The starting design is an antibody Fv modelled against an N-acetyltransferase domain-containing protein from Microbacteriaceae. Its light chain lies over a target loop and the neighbouring strands, while its heavy chain faces an acidic patch alongside.

Target sequence, possibly a single domain of the protein: MLSAAGDLPSGTSDWYRSAKPPHLDLVAWNDGAIEGVVTGTFGFDYRDNPSFDSLELPTGPHAFLTRIYVTPTARRRGVGLDLLEAFADEALARRCAYVAGVVDQSSRHEEREKFFTNTGFVISDDHMIGARATEIIERITQLRR

Starting design: VH: QVQLTESGPGLVAPSQSLSITCTVSGFKDALYKIHWVRQPPGKGLEWLVVILKSDKTYYNSALKSRLSISKDNSKSQVFLKMNSLQTDDTAMYYCARQDYNYYWGQGTTLTVSS VL: DIELTQSPATLSVTPGDSVSLSCRASQSIQPYLHWYQQKSHESPRLLIKYAFQLISGIPSRFSGSGSGTDFTLSINSVETEDFGMYFCQQVNRYPLTFGGGTKLEIK

Predicted complex (target, then binder):
Amino acid sequence: MLSAAGDLPSGTSDWYRSAKPPHLDLVAWNDGAIEGVVTGTFGFDYRDNPSFDSLELPTGPHAFLTRIYVTPTARRRGVGLDLLEAFADEALARRCAYVAGVVDQSSRHEEREKFFTNTGFVISDDHMIGARATEIIERITQLRR
Amino acid sequence: QVQLTESGPGLVAPSQSLSITCTVSGFKDALYKIHWVRQPPGKGLEWLVVILKSDKTYYNSALKSRLSISKDNSKSQVFLKMNSLQTDDTAMYYCARQDYNYYWGQGTTLTVSS
Amino acid sequence: DIELTQSPATLSVTPGDSVSLSCRASQSIQPYLHWYQQKSHESPRLLIKYAFQLISGIPSRFSGSGSGTDFTLSINSVETEDFGMYFCQQVNRYPLTFGGGTKLEIK
């Protein structure tokens, strides 16, 4: 089940709210347990932003995928794909045809890179990512077959 | 294993020019994005310039007329030049390679004094 | 150019205290702000990217928050190894700029 963070029941754990900018918070949960989170921002044009000078970005506005996380107990059940698809749908609803972000290089970074390449992202040498929102959705549809 | 090393003249008289070299090792794409940053004694950090993999460059606005940057990919080296040195150019000069993290050299001190 | 103002200039605390360091931008830079630590006689060390993304290997007592123009670095339960200088840097547009720094020192 996907919900906005503000719509969750009272007493739900708040670990998903730490250190995030608040443009979108979608939480995946099941039987009162939080399984994952996606956060991001929308409406900026990153073409001249130094953080994205290694990507060839189309005309904005763009979405920025700030964070996507799935708990260890919920991994390999498609929760990450559900969260990413919901984020891409929101980007399209906000007229952001392109999704940008950065790959976290902490532990498990190889799994994260594979997740993004499988869902249609290119990854630059400085670990910035980008994909068209429609491509993300098409690739997720293909992965579910 | 990854390393950036700055080398420069140490002491320079006013009105002369600075040339500092950054040597990069331990990376597959050594000269990906190389920044220069300086720090006057006891003071904060000042960003000077970046050279991108594409050779595109961006400069500190106040210092643009006195700075130039170039690189030699075959030697994995980046060169900072600064003209018309004054005593307030006295600082530690760092190079840094931008990737997911920033990898900094240990810095080289420049003293501008008569 | 985008000016960054850090406050306070010096923060004196006892180990175990929790602290917040402020960085304010002269115009919106959204989350495009990094935090650095610099201990005496060392090169700067990146702590946080994009306002809140903790760098691998940095202790979880460090956290970042804010967007737009007002940003905060928080240290929950300061340890003796945390004393030193802290700088913010905007990465929203060239030229890149640093704040003036905050010195975190033992009381």
């Amino acid at each position: 089940m996907l919900s906005a963070a503000g719509d969750l029941p009272s007493g739900t754990s708040d670990w998903y709210r730490s250190a995030k900018p608040p443009h979108l918070d979608l939480v995946a949960w099941n039987d009162g347990a939080i399984e994952g989170v996606v956060t991001g921002t929308f409406g900026f044009d990153y073409r001249d932003n130094p953080s994205f000078d290694s990507l060839e970005l189309p005309t904005g506005p763009h979405a920025f995928l700030t964070r996507i996380y799935v708990t260890p107990t919920a991994r390999r059940r498609g929760v990450g794909l559900d969260l990413l698809e919901a984020f891409a749908d929101e980007a399209l609803a906000r007229r952001c045809a392109y999704v940008a972000g950065v790959v976290d290089q902490s532990s498990r970074h190889e799994e994260r890179e594979k997740f993004f390449t499988n869902t249609g992202f290119v990854i630059s040498d400085d670990h910035m990512i980008g994909a068209r929102a429609t491509e993300i959705i098409e690739r997720i549809t293909q992965l579910r077959r | 294993q990854v390393q950036l090393t700055e080398s420069g003249p140490g002491l320079v008289a006013p009105s002369q020019s600075l040339s500092i070299t950054c040597t990069v090792s331990g990376f597959k794409d050594a000269l990906y994005k190389i920044h220069w940053v300086r720090q006057p004694p006891g003071k904060g950090l000042e960003w000077l310039v970046v050279i991108l993999k594409s050779d595109k460059t961006y400069y500190n606005s106040a210092l643009k007329s006195r700075l130039s940057i170039s690189k030699d990919n075959s030697k994995s080296q980046v060169f900072l030049k600064m003209n018309s040195l004054q005593t307030d150019d006295t600082a530690m000069y760092y190079c840094a390679r931008q990737d997911y993290n920033y990898y900094w050299g240990q810095g080289t001190t420049l003293t501008v004094s008569s | 150019d985008i000016e960054l103002t850090q406050s306070p200039a010096t923060l004196s605390v006892t180990p175990g205290d929790s602290v917040s360091l402020s960085c304010r931008a002269s115009q919106s830079i959204q989350p495009y702000l990094h935090w650095y630590q610099q201990k005496s006689h060392e090169s700067p060390r990146l702590l946080i990217k994009y306002a809140f993304q903790l760098i691998s290997g940095i202790p979880s007592r460090f956290s970042g928050s804010g967007s737009g123009t007002d940003f905060t670095l928080s240290i929950n339960s300061v340890e003796t190894e945390d004393f030193g200088m802290y700088f913010c840097q905007q990465v929203n547009r060239y030229p890149l700029t640093f704040g003036g720094g905050t010195k975190l020192e033992i009381k």

All structures and binding effects here are computed, and only experiments could confirm them. Binder residues carry the prefix H: for the heavy chain or L: for the light chain, and target residues carry no prefix. Numbering is sequential along each chain and follows no antibody scheme.

On the light chain, L:Y32 rests against target Y46, S51 and F52 and hydrogen bonds to Y46. L:Y50 touches S51 and V102, while L:Y94 and L:L96 cover P50. On the heavy chain, H:K33 forms salt bridges with target D53 and D126, H:K53 pairs with D125, and H:Y32 lies against D125 and D126. The acidic H:D29 sits near the like charge of D125. Each trial makes one substitution in the parent sequence, meaning the best design so far.

## Trial 1: H:L52F

In the model, L to F at position H:52 renders the binder less sticky toward the target. The leucine, in CDR-H2, leans against target D53, whereas the phenylalanine cannot be placed reliably. A larger, rigid ring may fit poorly here, but the uncertain geometry leaves that a guess. The parent sequence keeps its leucine.

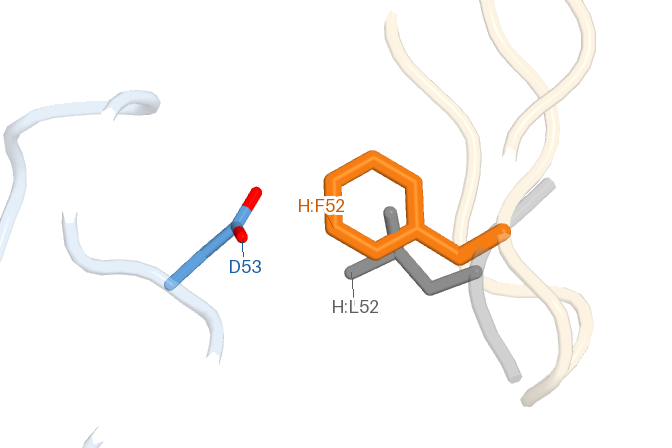
L to F at position H:52 beside target D53, with the old side chain in gray, the new one in orange and the target in blue. In every panel, a dashed line is a polar contact in that particular model; the text follows the consensus of the predictions, so the two can differ.

## Trial 2: L:Y32F

With Y to F at position L:32, the predicted grip on the target tightens greatly. Removing the hydroxyl from this CDR-L1 residue costs the hydrogen bond to target Y46, but the ring stays against Y46, S51 and F52 and now also reaches N49 and F64. Elsewhere, H:Y32 gains a hydrogen bond to D126, H:D29 is no longer close to D125, and the backbone hydrogen bond between L:V91 and S51 disappears.

A buried hydroxyl must repay the cost of leaving water, so this largely aromatic site may prefer a plain ring, although the heavy chain adjustments could also contribute. The variant becomes the parent sequence.

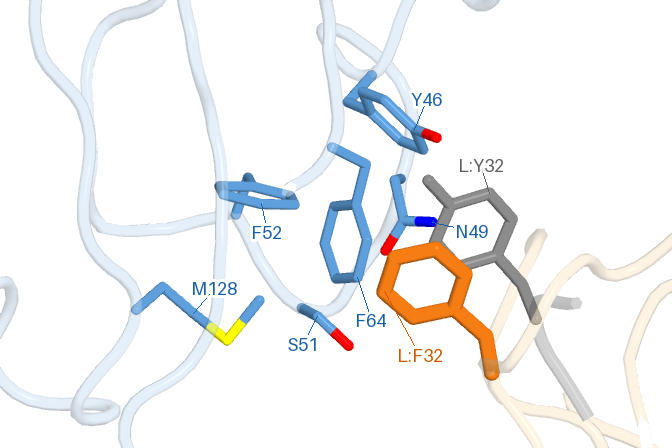
Y to F at position L:32, with target Y46, N49, S51, F52 and F64.

## Trial 3: H:D99N

Consider D to N at position H:99, which is predicted to improve binding. Neither side chain at this CDR-H3 position holds a lasting contact with the target, and the contact that appears, between L:P31 and target T66, is on the other chain. Direct contacts therefore do not explain the gain. Asparagine has nearly the shape of aspartate without its charge, so one possibility is reduced repulsion from the acidic target surface. The substitution is carried forward.

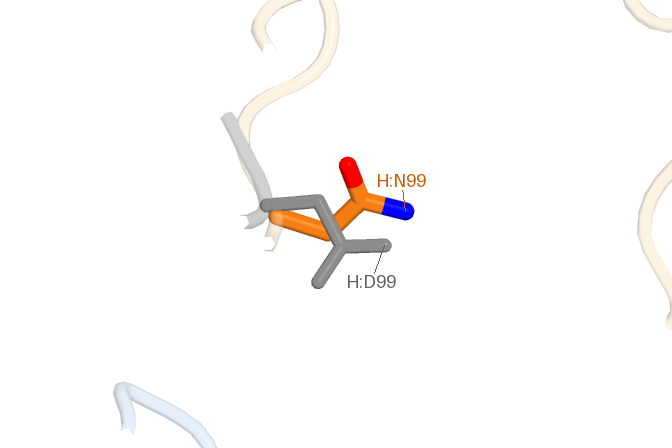
D to N at position H:99, with no target residue near enough to be drawn.

## Trial 4: H:Y32N

For the variant with Y to N at position H:32, the modelled interface binds about as well as before. The CDR-H1 tyrosine lies against target D125 and hydrogen bonds to D126, while the shorter asparagine makes no persistent contact. Those interactions apparently add little, perhaps because water satisfies the carboxylates just as well. The parent sequence is unchanged.

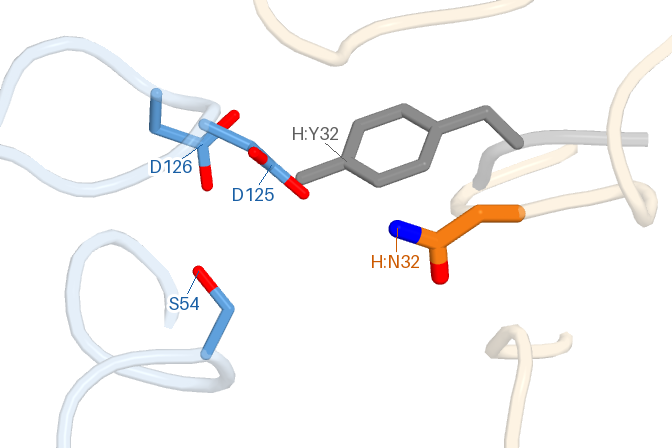
Y to N at position H:32, with target S54, D125 and D126.

## Trial 5: L:Q53H

From what the model says, Q to H at position L:53 likely diminishes binding. The glutamine, in CDR-L2, hydrogen bonds to the backbone of target V103 and touches D104. Histidine still touches D104 and adds V102, but bonds to the backbone of T66 instead, and L:P31 loses its contact with T66. The flexible amide may suit this spot better than a rigid ring that seems to disturb nearby packing. Glutamine stays.

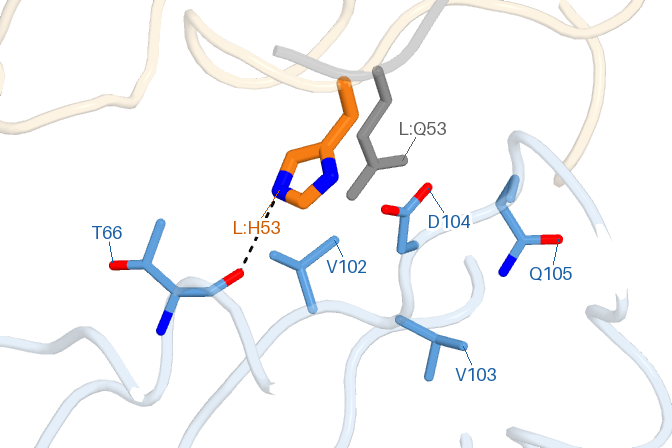
Q to H at position L:53, with target T66, V102, V103 and D104.

## Trial 6: L:Y50F

In this prediction, Y to F at position L:50 leaves the binder about as sticky toward the target as before. The CDR-L2 ring loses its hydrogen bond to target S51 but still nestles against S51, V102 and M128, and L:Q53 gains a contact with V102. The hydroxyl thus looks dispensable, though its removal brings none of the benefit predicted at L:32. The parent sequence retains tyrosine.

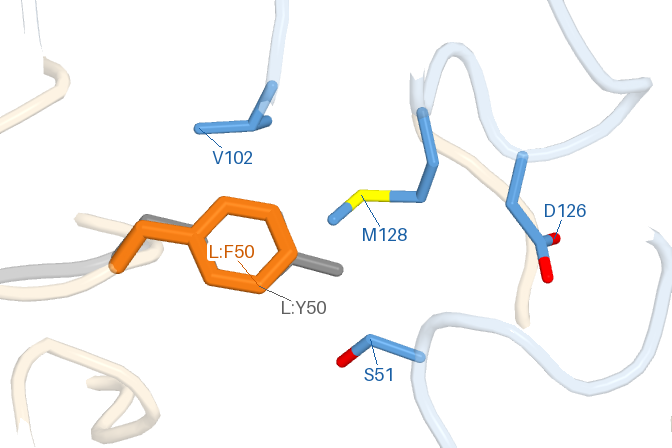
Y to F at position L:50, with target S51, V102, D126 and M128.

## Trial 7: L:P31I

With P to I at position L:31, the computed grip on the target tightens. Both residues sit in CDR-L1 against target F64 and T66. Nearby, L:F32 loses contact with target F52, and L:N92 loses a backbone hydrogen bond to N49, so the contacts alone do not account for the gain. Isoleucine may cover the same patch more fully with its branched, nonpolar side chain, or replacing proline may let the loop settle differently. This variant becomes the parent sequence.

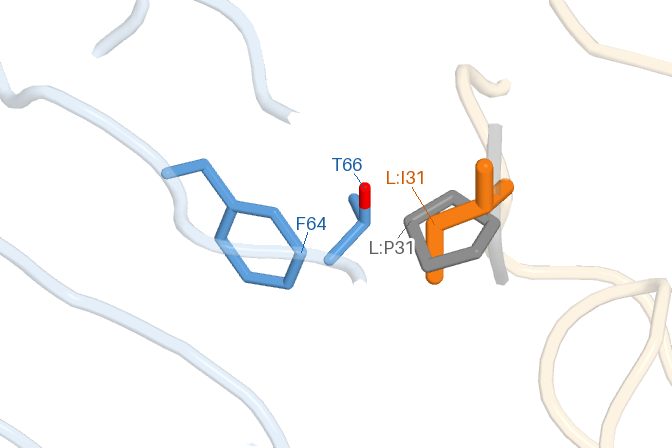
P to I at position L:31, with target F64 and T66.

## Trial 8: H:Y32R

Consider Y to R at position H:32, which is expected to leave binding much as it is. In the current parent sequence, the tyrosine hydrogen bonds to target S54 and D126 and lies against D125 and D126. Arginine stays against D125 and forms salt bridges with D125 and D126, but H:D29 again comes close to D125. That repulsion, along with the cost of desolvating and ordering a long charged side chain, may cancel the attraction. The substitution is not kept.

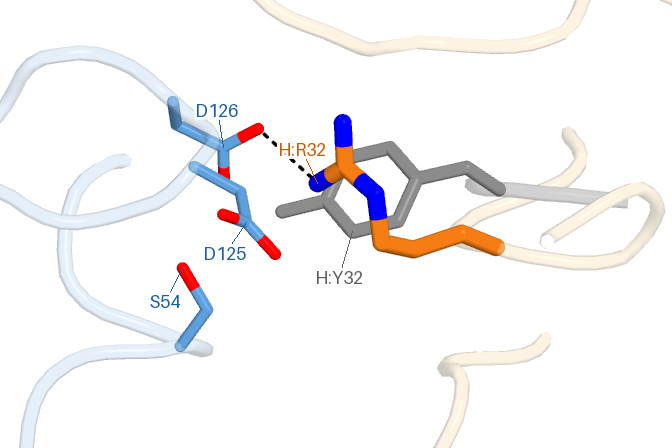
Y to R at position H:32, with target S54, D125 and D126.

## Trial 9: L:R93K

For the variant with R to K at position L:93, the interface is predicted to bind much the same. Either residue at this CDR-L3 position only grazes target P50. The exchange preserves the positive charge and involves little target surface, which probably explains the neutral result. Arginine remains in the parent sequence.

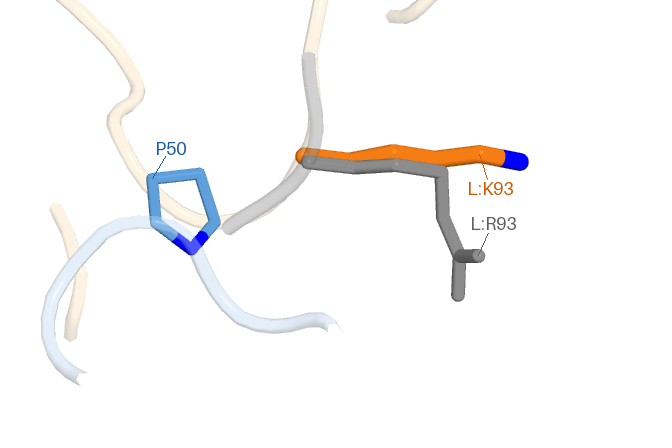
R to K at position L:93, with target P50.

## Trial 10: L:I31T

According to the model, I to T at position L:31 likely weakens binding. Isoleucine rests against target F64 and T66, whereas threonine merely brushes F64, and H:D29 moves near D125. Both side chains branch at the beta carbon, but threonine is smaller and polar. Since isoleucine also outperforms proline, nonpolar bulk seems a better explanation for its advantage than backbone freedom alone. Isoleucine stays.

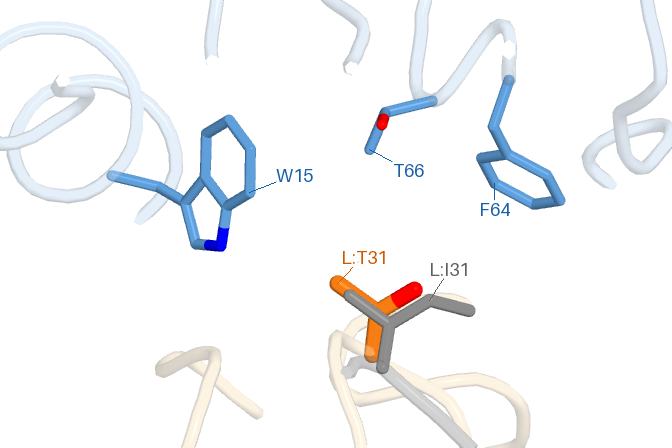
I to T at position L:31, with target W15, F64 and T66.

## Trial 11: L:F32V

As modelled, F to V at position L:32 renders the binder far less sticky toward the target. Phenylalanine fits against target Y46, N49, S51 and F64, while valine misses F64 and only skims Y46, N49, S51 and F52. The binder also shifts on the target. H:Y32 loses its hydrogen bond to D126, H:K33 loses its bond to the P50 backbone, and H:L52 leaves D53.

H:K53 gains a salt bridge with D125 and H:Y100 reaches V102, but H:D29 also approaches D125. Valine is probably too small to fill the site, and the wider rearrangement suggests that the ring helps seat the whole Fv. The parent sequence is unchanged.

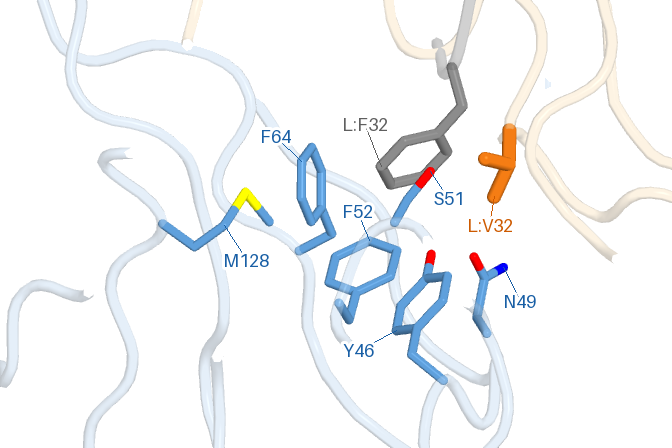
F to V at position L:32, with target Y46, N49, S51, F52 and F64.

## Trial 12: H:Y32H

With Y to H at position H:32, the predicted grip neither tightens nor loosens appreciably. Histidine remains against target D125 but gives up the tyrosine's interactions with S54 and D126. Together with asparagine and arginine, it points to a position that tolerates polar side chains of quite different size and charge. Tyrosine is retained.

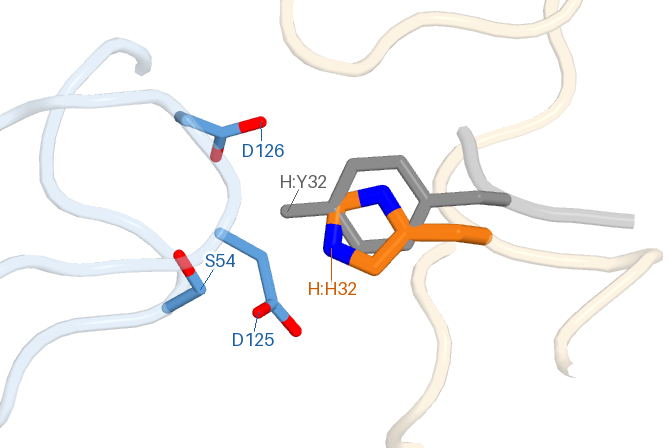
Y to H at position H:32, with target S54, D125 and D126.

## Trial 13: L:F32I

Consider F to I at position L:32, which is predicted to worsen binding greatly. Isoleucine meets target Y46 and F52 but lacks the ring's contacts with N49, S51 and F64. The binder shifts again: L:V91 regains its backbone hydrogen bond to S51, but L:Y50 loses both its packing and its hydrogen bond there, and H:L52 parts from D53. Hydrophobicity alone appears insufficient, and the site probably needs the reach and flat face of a ring. Phenylalanine stays.

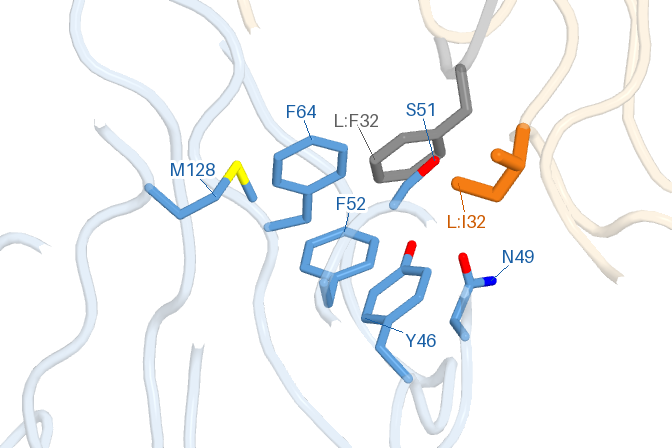
F to I at position L:32, with target Y46, N49, S51, F52 and F64.

## Trial 14: H:Y100I

For the variant with Y to I at position H:100, the computed interface binds about equally well. Both residues at this CDR-H3 position lie against target Q105 and H127. Here, unlike at L:32, an aliphatic side chain seems able to stand in for a ring. The parent sequence keeps tyrosine.

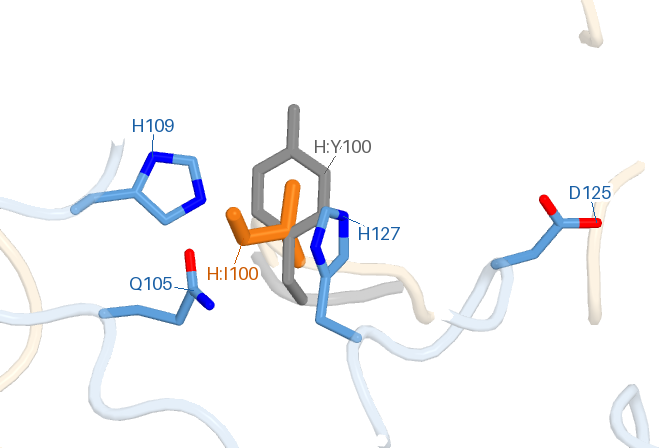
Y to I at position H:100, with target Q105, H109, D125 and H127.

## The final design and what the target favors

The best design carries Y to F at position L:32, D to N at position H:99 and P to I at position L:31. It is predicted to bind far better than the starting design, and its interface is modelled with confidence.

Final design: VH: QVQLTESGPGLVAPSQSLSITCTVSGFKDALYKIHWVRQPPGKGLEWLVVILKSDKTYYNSALKSRLSISKDNSKSQVFLKMNSLQTDDTAMYYCARQNYNYYWGQGTTLTVSS VL: DIELTQSPATLSVTPGDSVSLSCRASQSIQIFLHWYQQKSHESPRLLIKYAFQLISGIPSRFSGSGSGTDFTLSINSVETEDFGMYFCQQVNRYPLTFGGGTKLEIK

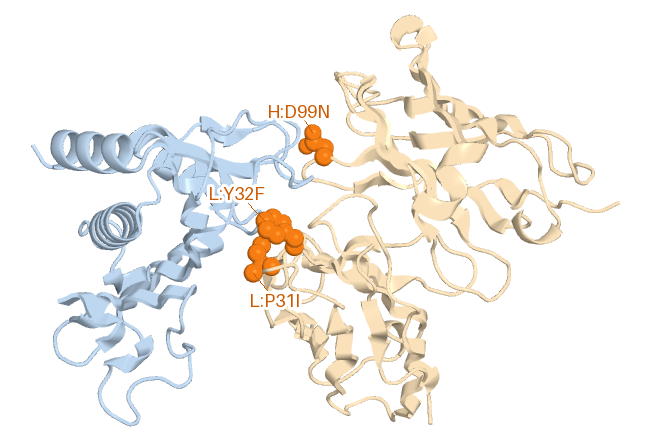
The whole final complex, with the target in pale blue, the binder in pale orange and the side chains that differ from the start as orange spheres.

The predictions favor a nonpolar CDR-L1 anchor: phenylalanine at L:32 against target Y46, N49, S51 and F64, and a bulky hydrophobic residue such as isoleucine at L:31 against F64 and T66. They also favor glutamine over histidine at L:53, leucine over phenylalanine at H:52, and neutral asparagine over aspartate at H:99. The final model retains the salt bridges from H:K33 to target D53 and D126, and the packing of L:Y94 and L:L96 around P50, though no trial tests these positions.

There is more latitude at H:32, H:100, L:50 and L:93, where the substitutions tried leave predicted binding about the same, even when they add salt bridges or remove hydrogen bonds. The predictions argue against a small polar residue or proline at L:31, a hydroxyl on the L:32 ring and, above all, replacing that ring with a branched aliphatic side chain.